Mutating a nanobody against a RelE/ParE family toxin

A glutamate partway along a helix sat in the middle of this binding site, with two nanobody loops gathered around it. The target was a type II toxin-antitoxin system RelE/ParE family toxin from Planctomycetota. All structures and binding outcomes here were computed, not measured.

Target sequence: MAQLRWSLQAAQDLEDICEFLARNSPQFACVFAQRAMTIIESIPDQPRLGSIVPEYNRPELRERLLYNYRIIYRLHGETVQIVTITHGARLLASDLLSEDG

Starting nanobody: QVQLVESGGGLVQAGGSLRLSCAASGRTFSIKSMGWFRQAPGKEREIVGAINLEYGIAYYADSVRGRVTISRDYAQNTVYLQMNSLKPEDTAVYYCAALLERGFRRIVNPGKYDYWGQGTQVTVSS

Backbone model:
């Protein structure tokens, strides 16, 4: 079973998304956060269940979907690192394969 | 003013579990995040984990990842730190702290926290 590691960027992204959603519905922001955490905590059990991120087409860079958001994570040995959480319409930054957290 | 009181510390054998509690009182509606820190003798205080109270988003330090879980009880203004698979190196005084502002980059820095509890001792015997 892989070890789960959050980058601070991904944790900040989730907080930022929740703040944005709360402008219209504080209740939905909480639901979003709970479902995001549930998905993320399940990733180590089946790390390859998420689709390969098509922009990079690298087997170690995977994604899970939650509503219109992409939860981007990287596989490295026995570690699953949550890299970023971003809206599906946004272009991904070129540095997602970086090892900094 | 906010007051924080930790409880649940004690002596446990390696491999065992403990659940720490942090009860908040006073102007608790102003608290945005709560963190758990620990300090072993002769070492600097280090983060164990933290939670955003509005959304339940939790962060855990790499040294404890997979072995701890932070949860909360809204009705009692209490957060918990569940620690499993304890090791002798987990021996420390554990503190809870409250942060009145959001920001996960802030929550890893003990210098950013506004209020601190008095701490509870956790001792893990080999």
């Amino acid at each position: 079973m892989a070890q789960l590691r959050w980058s601070l960027q991904a944790a900040q992204d989730l907080e930022d998304i929740c703040e944005f959603l709360a402008r219209n519905s504080p209740q939905f922001a909480c639901v979003f956060a709970q479902r995001a955490m549930t998905i993320i905590e399940s990733i180590p059990d089946q790390p390859r269940l998420g689709s390969i991120v098509p922009e990079y087409n690298r087997p170690e860079l995977r994604e899970r979907l939650l509503y219109n958001y992409r939860i981007i994570y990287r596989l490295h040995g026995e570690t699953v690192q949550i890299v970023t959480i971003t809206h599906g319409a946004r272009l991904l930054a070129s540095d997602l394969l970086s090892e900094d957290g | 003013q906010v007051q924080l009181v930790e409880s649940g510390g004690g002596l446990v054998q390696a491999g065992g579990s403990l659940r720490l509690s942090c009860a908040a009182s006073g102007r608790t509606f102003s608290i945005k995040s709560m963190g758990w820190f620990r300090q072993a003798p002769g070492k600097e205080r280090e983060i164990v984990g933290a939670i955003n109270l509005e959304y339940g988003i939790a962060y855990y330090a790499d040294s404890v990842r997979g072995r701890v879980t932070i949860s909360r009880d809204y009705a009692q203004n209490t957060v918990y730190l569940q620690m499993n698979s304890l090791k002798p190196e987990d021996t420390a005084v554990y503190y809870c702290a409250a942060l009145l502002e959001r920001g996960f980059r802030r929550i890893v820095n003990p210098g950013k926290y506004d209020y601190w509890g008095q701490g509870t001792q956790v001792t893990v015997s080999s």

Numbering runs sequentially along each chain, without an antibody scheme. That glutamate was the toxin's E15, and it took hydrogen bonds from N52 in the nanobody's CDR2 and the backbone of G103 in CDR3. The same helix offered L8, A11, L14, C18 and another acid, E19, while a second helix supplied A29, C30 and A33. Every mutation was in the nanobody, and each mutant was compared with the parent sequence, meaning the best design up to that point.

The first mutant was I57F+Y59R+R102Q. In CDR2, I57 had rested on the toxin's L14 and E15, and Y59 on its W6 and L8, while R102 in CDR3 had a salt bridge to its E19. What this combination did, basically, was sharply reduce predicted binding. No reliable pose emerged. Disturbing two packing contacts and a charge pair together may have been too much, but the blame could not be divided.

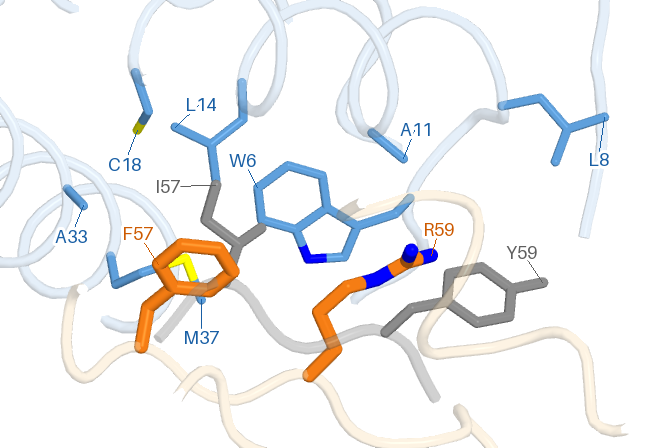
I57F and Y59R near the toxin's W6, L8 and L14, with old side chains in gray, new ones in orange and target residues in blue. In every panel, a dashed line is a polar contact in that particular model; the text counts only contacts that most of the models share.

Next came I57V+G103R+F104N. Besides I57's packing, this involved G103's backbone bond to the toxin's E15 and the CDR3 ring of F104, which covered its A11, Q12 and E15. Applied to the parent sequence, the set strongly disfavored modelled binding. The mutant could not be placed with confidence. Less nonpolar surface and a bulky replacement for glycine were both plausible causes.

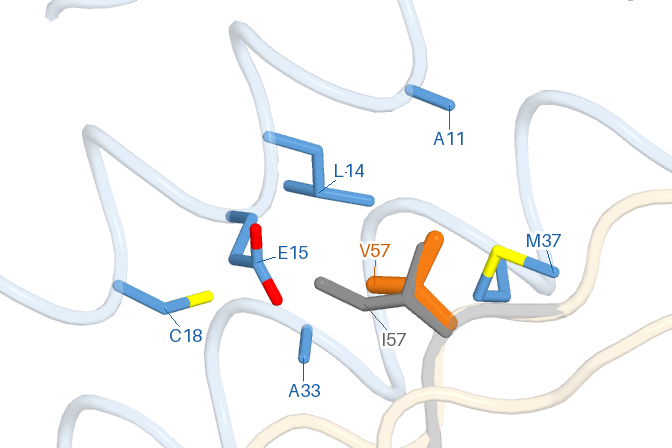
I57V laid onto the earlier pose, beside the toxin's A11, L14 and E15.

E54W+Y55D+R102F changed two CDR2 residues along with the arginine. E54 had sat near the toxin's like-charged E19, and Y55 had lain across its C18, E19, A29 and C30, hydrogen bonding to E19. All told, this mutant was predicted to bind far more weakly, with no dependable pose. It removed one acid near E19 but added another and gave up the salt bridge, probably a poor trade.

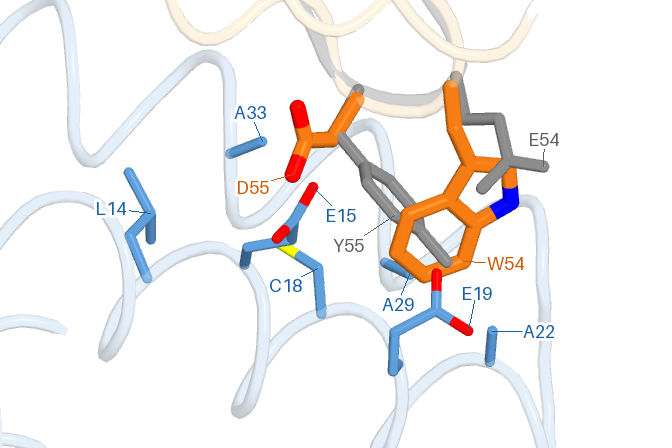
Y55D and E54W laid onto the earlier pose, near the toxin's C18, E19 and A22.

Y55F alone removed the hydroxyl from that tyrosine, its link to the toxin's E19. The predicted affinity improved, and this became the parent sequence. F55 still covered the toxin's C18, E19 and A29, and touched A22 instead of C30. Ring packing apparently mattered more than the hydrogen bond in this background.

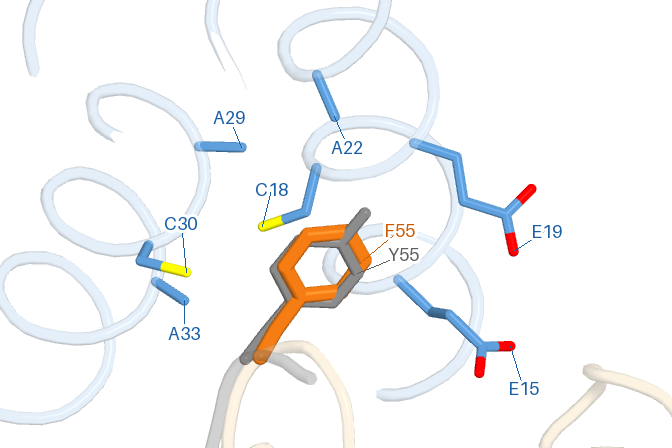
Y55F among the toxin's C18, E19, A22 and A29.

F29D+E54R+F55Y followed. The nanobody's F29, in CDR1, had no lasting target contact, E54 only grazed the toxin's C30, and F55 packed as just described. Versus the parent sequence, this mutant was probably the stronger binder, and all three mutations were carried forward. R54 formed a salt bridge with the toxin's E19. The restored Y55 hydrogen bonded to E19 and the C18 backbone, and packed on both plus A29, C30 and A33. R102 also gained a salt bridge to the toxin's D16, while D29 stayed out of contact. Charge reversal beside an acidic patch was an appealing explanation, though no mutant isolated it.

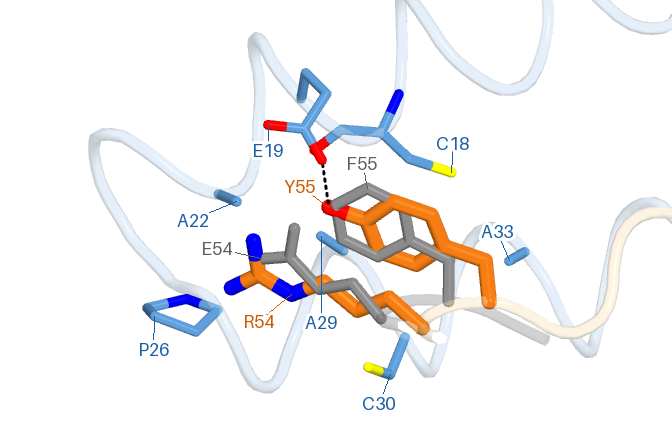
F55Y and E54R near the toxin's C18, E19, A29 and C30.

Y59N replaced the ring lying along the toxin's W6, S7 and L8. What it did, basically, was reduce predicted binding. N59 hydrogen bonded to the W6 backbone but lost the packing, and the nanobody's R102 and R105 lost links to D16 and Q12, respectively. One polar contact seemingly could not replace a broad aromatic surface.

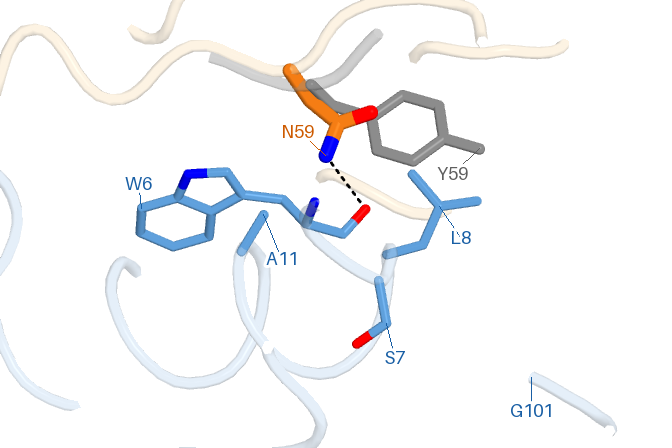
Y59N beside the toxin's W6, S7 and L8.

Y55V put a small branched side chain where tyrosine had spanned the toxin's two helices, from C18 to A33. Applied to the parent sequence, it heavily disfavored computed binding. No convincing pose was found. Valine is hydrophobic, but it was presumably too short to bridge that distance.

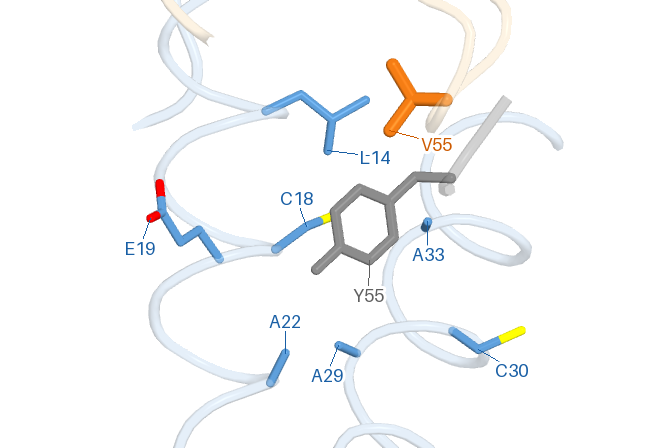
Y55V with the toxin's C18, E19, A29 and A33.

Y113P changed a CDR3 residue that had no steady contact with the toxin. All told, the mutant was expected to bind more strongly, and it became the parent sequence. P113 made no steady contact either. Elsewhere, F104 gained a backbone bond to the toxin's E15 and R105 packed on its L8, while the R102 bridge to D16 and F104's packing on Q12 disappeared. Proline restricts the backbone and may have settled the loop, but the contacts alone did not explain the gain.

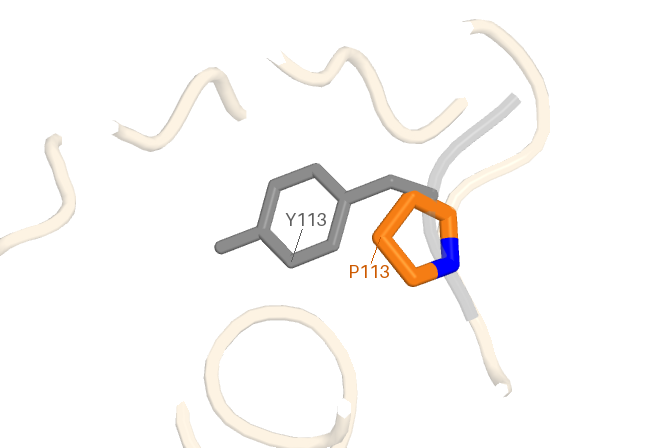
Y113P, with no target residue close enough to be drawn.

Y55T offered a short hydroxyl-bearing side chain in place of the tyrosine bonded to the toxin's C18 and E19. The predicted affinity was badly compromised. T55 touched only the toxin's L14, and both I57 and F104 stopped packing on its E15. A hydroxyl without the ring's reach was evidently not enough.

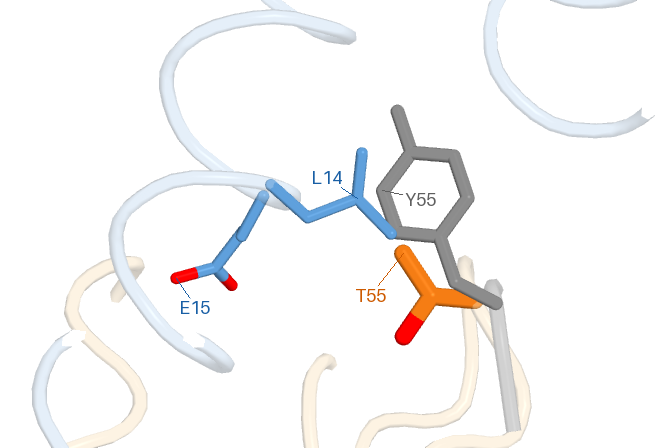
Y55T near the toxin's L14 and E15, with the old binder laid onto the new pose.

L100S swapped a CDR3 leucine, also without steady target contact, for a small polar residue. Versus the parent sequence, this mutant was probably an equally good binder, and the leucine stayed. S100 remained clear of the toxin too, suggesting that this side chain contributed little to the interface.

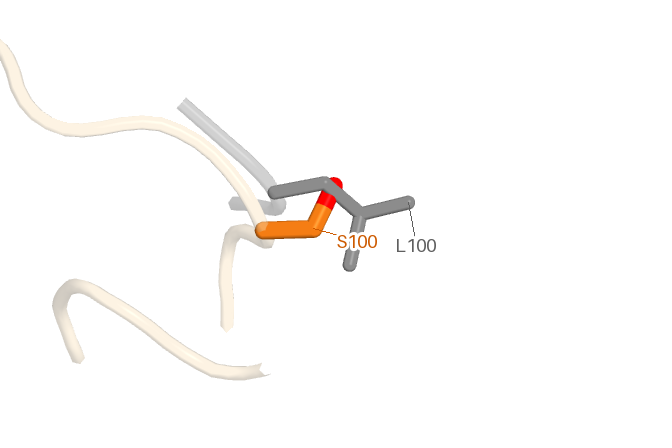
L100S, with no target residue within drawing range.

Y55H put a smaller, more polar ring at the position that spanned both toxin helices. What it did, basically, was greatly reduce modelled binding. H55 moved to the toxin's A11, L14 and E15, hydrogen bonding to the A11 backbone, and I57 lost its own packing on L14 and E15. Histidine appeared to abandon tyrosine's patch and intrude on a neighbor's, so being aromatic did not suffice.

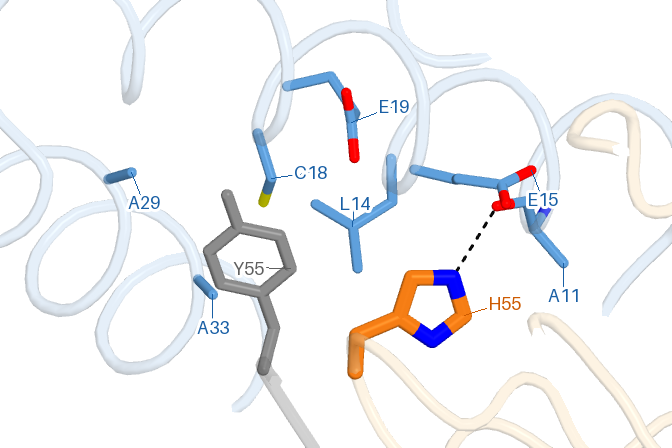
Y55H with the toxin's A11, L14, E15 and C18.

Y55F+Y59D+G103R altered that same tyrosine, the ring then on the toxin's S7, L8 and A11, and the glycine bonded to its E15. Applied to the parent sequence, the trio strongly disfavored predicted binding. The pose shifted. D59 formed a salt bridge with the toxin's R5, and R103 with its E15 and E19, but F55 slid onto L14 and E15, I57 lost its packing there, and D62 lost its bridge to R5. The new charge pairs apparently did not pay for the displaced packing. Since Y55F had helped earlier, the other two mutations were likelier suspects, although the background had changed.

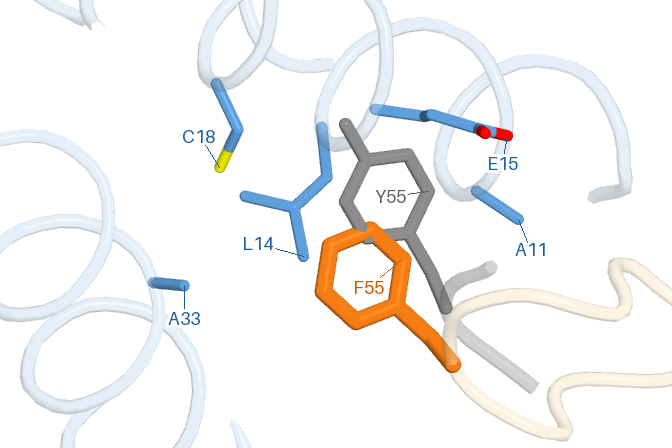
Y55F near the toxin's L14, E15 and C18, with the old binder laid onto the new pose.

F104W enlarged the ring that packed on the toxin's A11 and E15, at a position with backbone bonds to Q12 and E15. All told, this mutant was predicted to bind much more weakly. W104 kept the packing and added a hydrogen bond to the A11 backbone, but the backbone bond to E15 went, and neighboring R105 lost its hold on the toxin's L8, Q9 and Q12. The larger ring probably pushed the loop out of position.

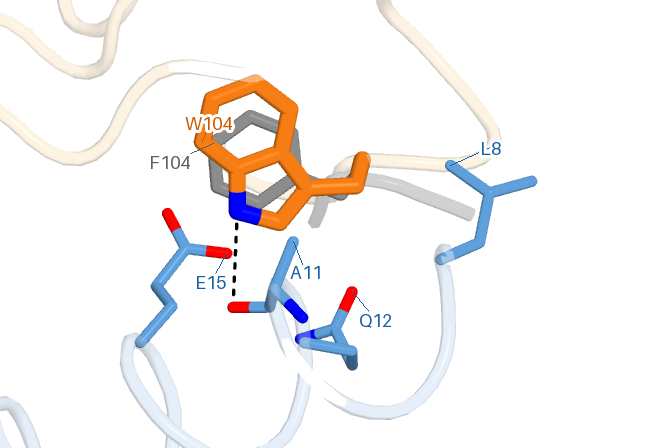
F104W beside the toxin's L8, A11, Q12 and E15.

I57L moved the branch point of the side chain resting on the toxin's L14 and E15. The expected affinity was compromised. L57 kept L14 but exchanged E15 for the toxin's M37. With size and hydrophobicity essentially unchanged, shape was the likely reason.

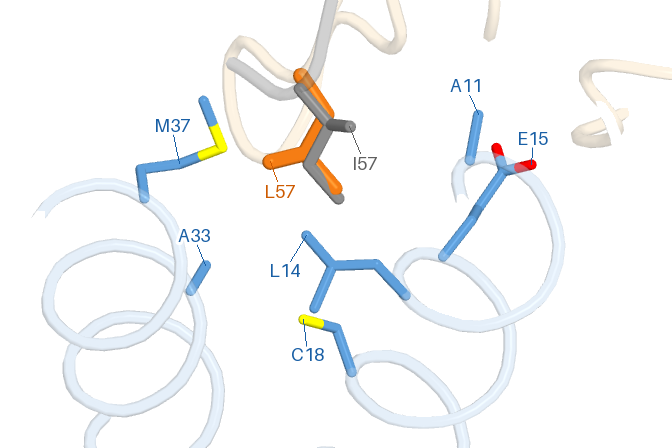
I57L near the toxin's L14, E15 and M37.

N52H replaced the CDR2 asparagine that hydrogen bonded to the toxin's E15. Versus the parent sequence, this mutant was probably a much weaker binder. H52 kept the bond and added packing on E15, while Y59 lost contact with the toxin's S7. Those small changes did not account for so large a drop, though crowding around the glutamate was possible.

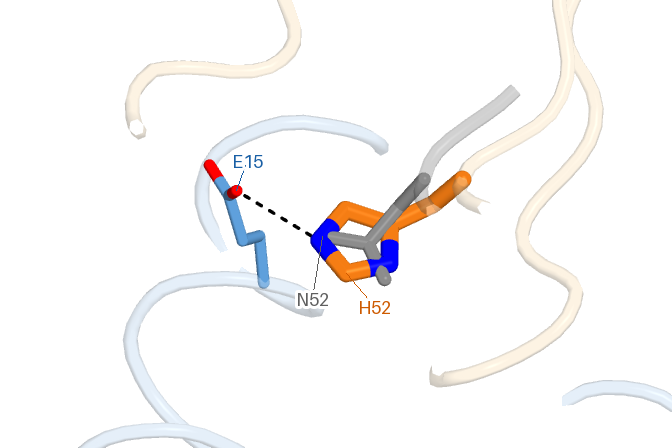
N52H next to the toxin's E15.

F104E substituted an acid for the ring on the toxin's A11 and E15. What it did, basically, was severely reduce predicted binding, leaving no trustworthy pose. It likely cost the nonpolar packing while placing a negative charge beside E15.

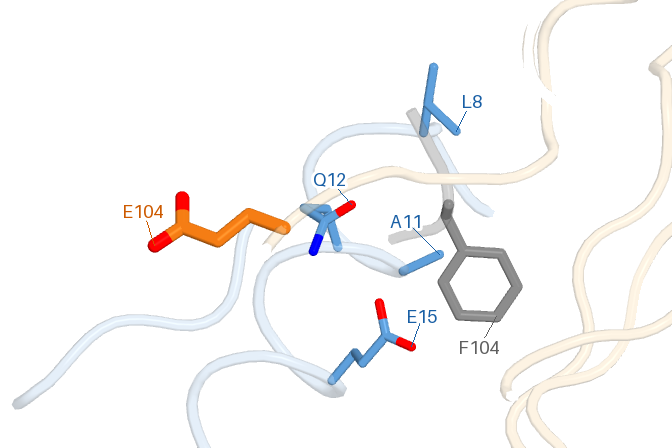
F104E laid onto the earlier pose, by the toxin's A11, Q12 and E15.

S33G trimmed a CDR1 serine that only brushed the toxin's E15. Applied to the parent sequence, it was roughly binding-neutral in the predictions and was not kept. G33 had no steady contact, so the serine's light touch probably counted for little.

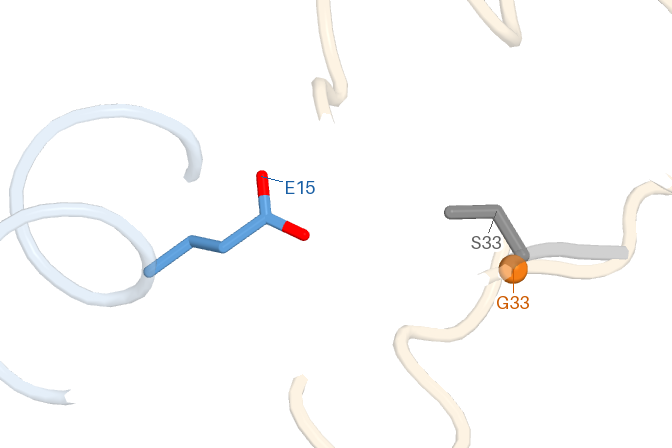
S33G near the toxin's E15.

The best design overall was F29D+E54R+Y113P, with tyrosine back at position 55. It was predicted to bind far better than the starting nanobody, with a confidently modelled interface.

Final sequence: QVQLVESGGGLVQAGGSLRLSCAASGRTDSIKSMGWFRQAPGKEREIVGAINLRYGIAYYADSVRGRVTISRDYAQNTVYLQMNSLKPEDTAVYYCAALLERGFRRIVNPGKPDYWGQGTQVTVSS

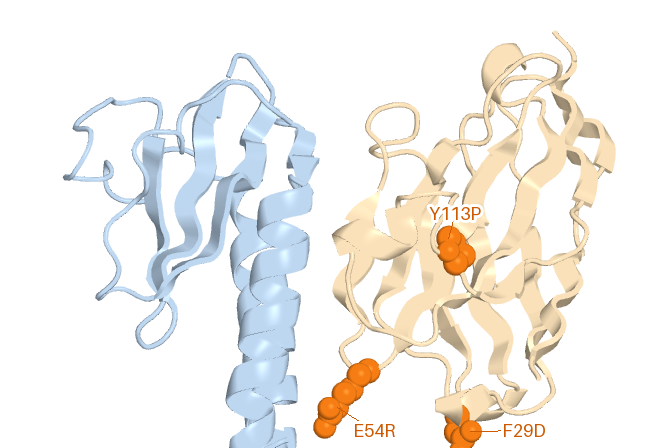
The whole final complex, with the toxin in pale blue, the nanobody in pale orange and side chains that differ from the start as orange spheres.

For this toxin, the predictions favored well-fitted packing along the helix, with polar partners for its acids. Nanobody position 55 wanted a six-membered aromatic ring over the toxin's C18 and A29: phenylalanine did better alongside E54, and tyrosine served in the best design alongside R54. Isoleucine at 57 suited the toxin's L14, tyrosine at 59 its L8 region, and phenylalanine at 104 its A11 and E15. Around E15, the favored design kept a compact asparagine at 52 and glycine at 103. It faced E19 with arginines at 54 and 102 and held Q9 and Q12 through R105, although those arginines were never tested singly. Proline at 113 helped without a steady contact, while positions 33 and 100 tolerated the smaller residues tried.

The predictions argued against short side chains or histidine at 55, leucine at 57, histidine at 52, losing the ring at 59, and either a larger ring or an acid at 104. Extra hydrogen bonds and salt bridges did not rescue mutants that disturbed the existing fit.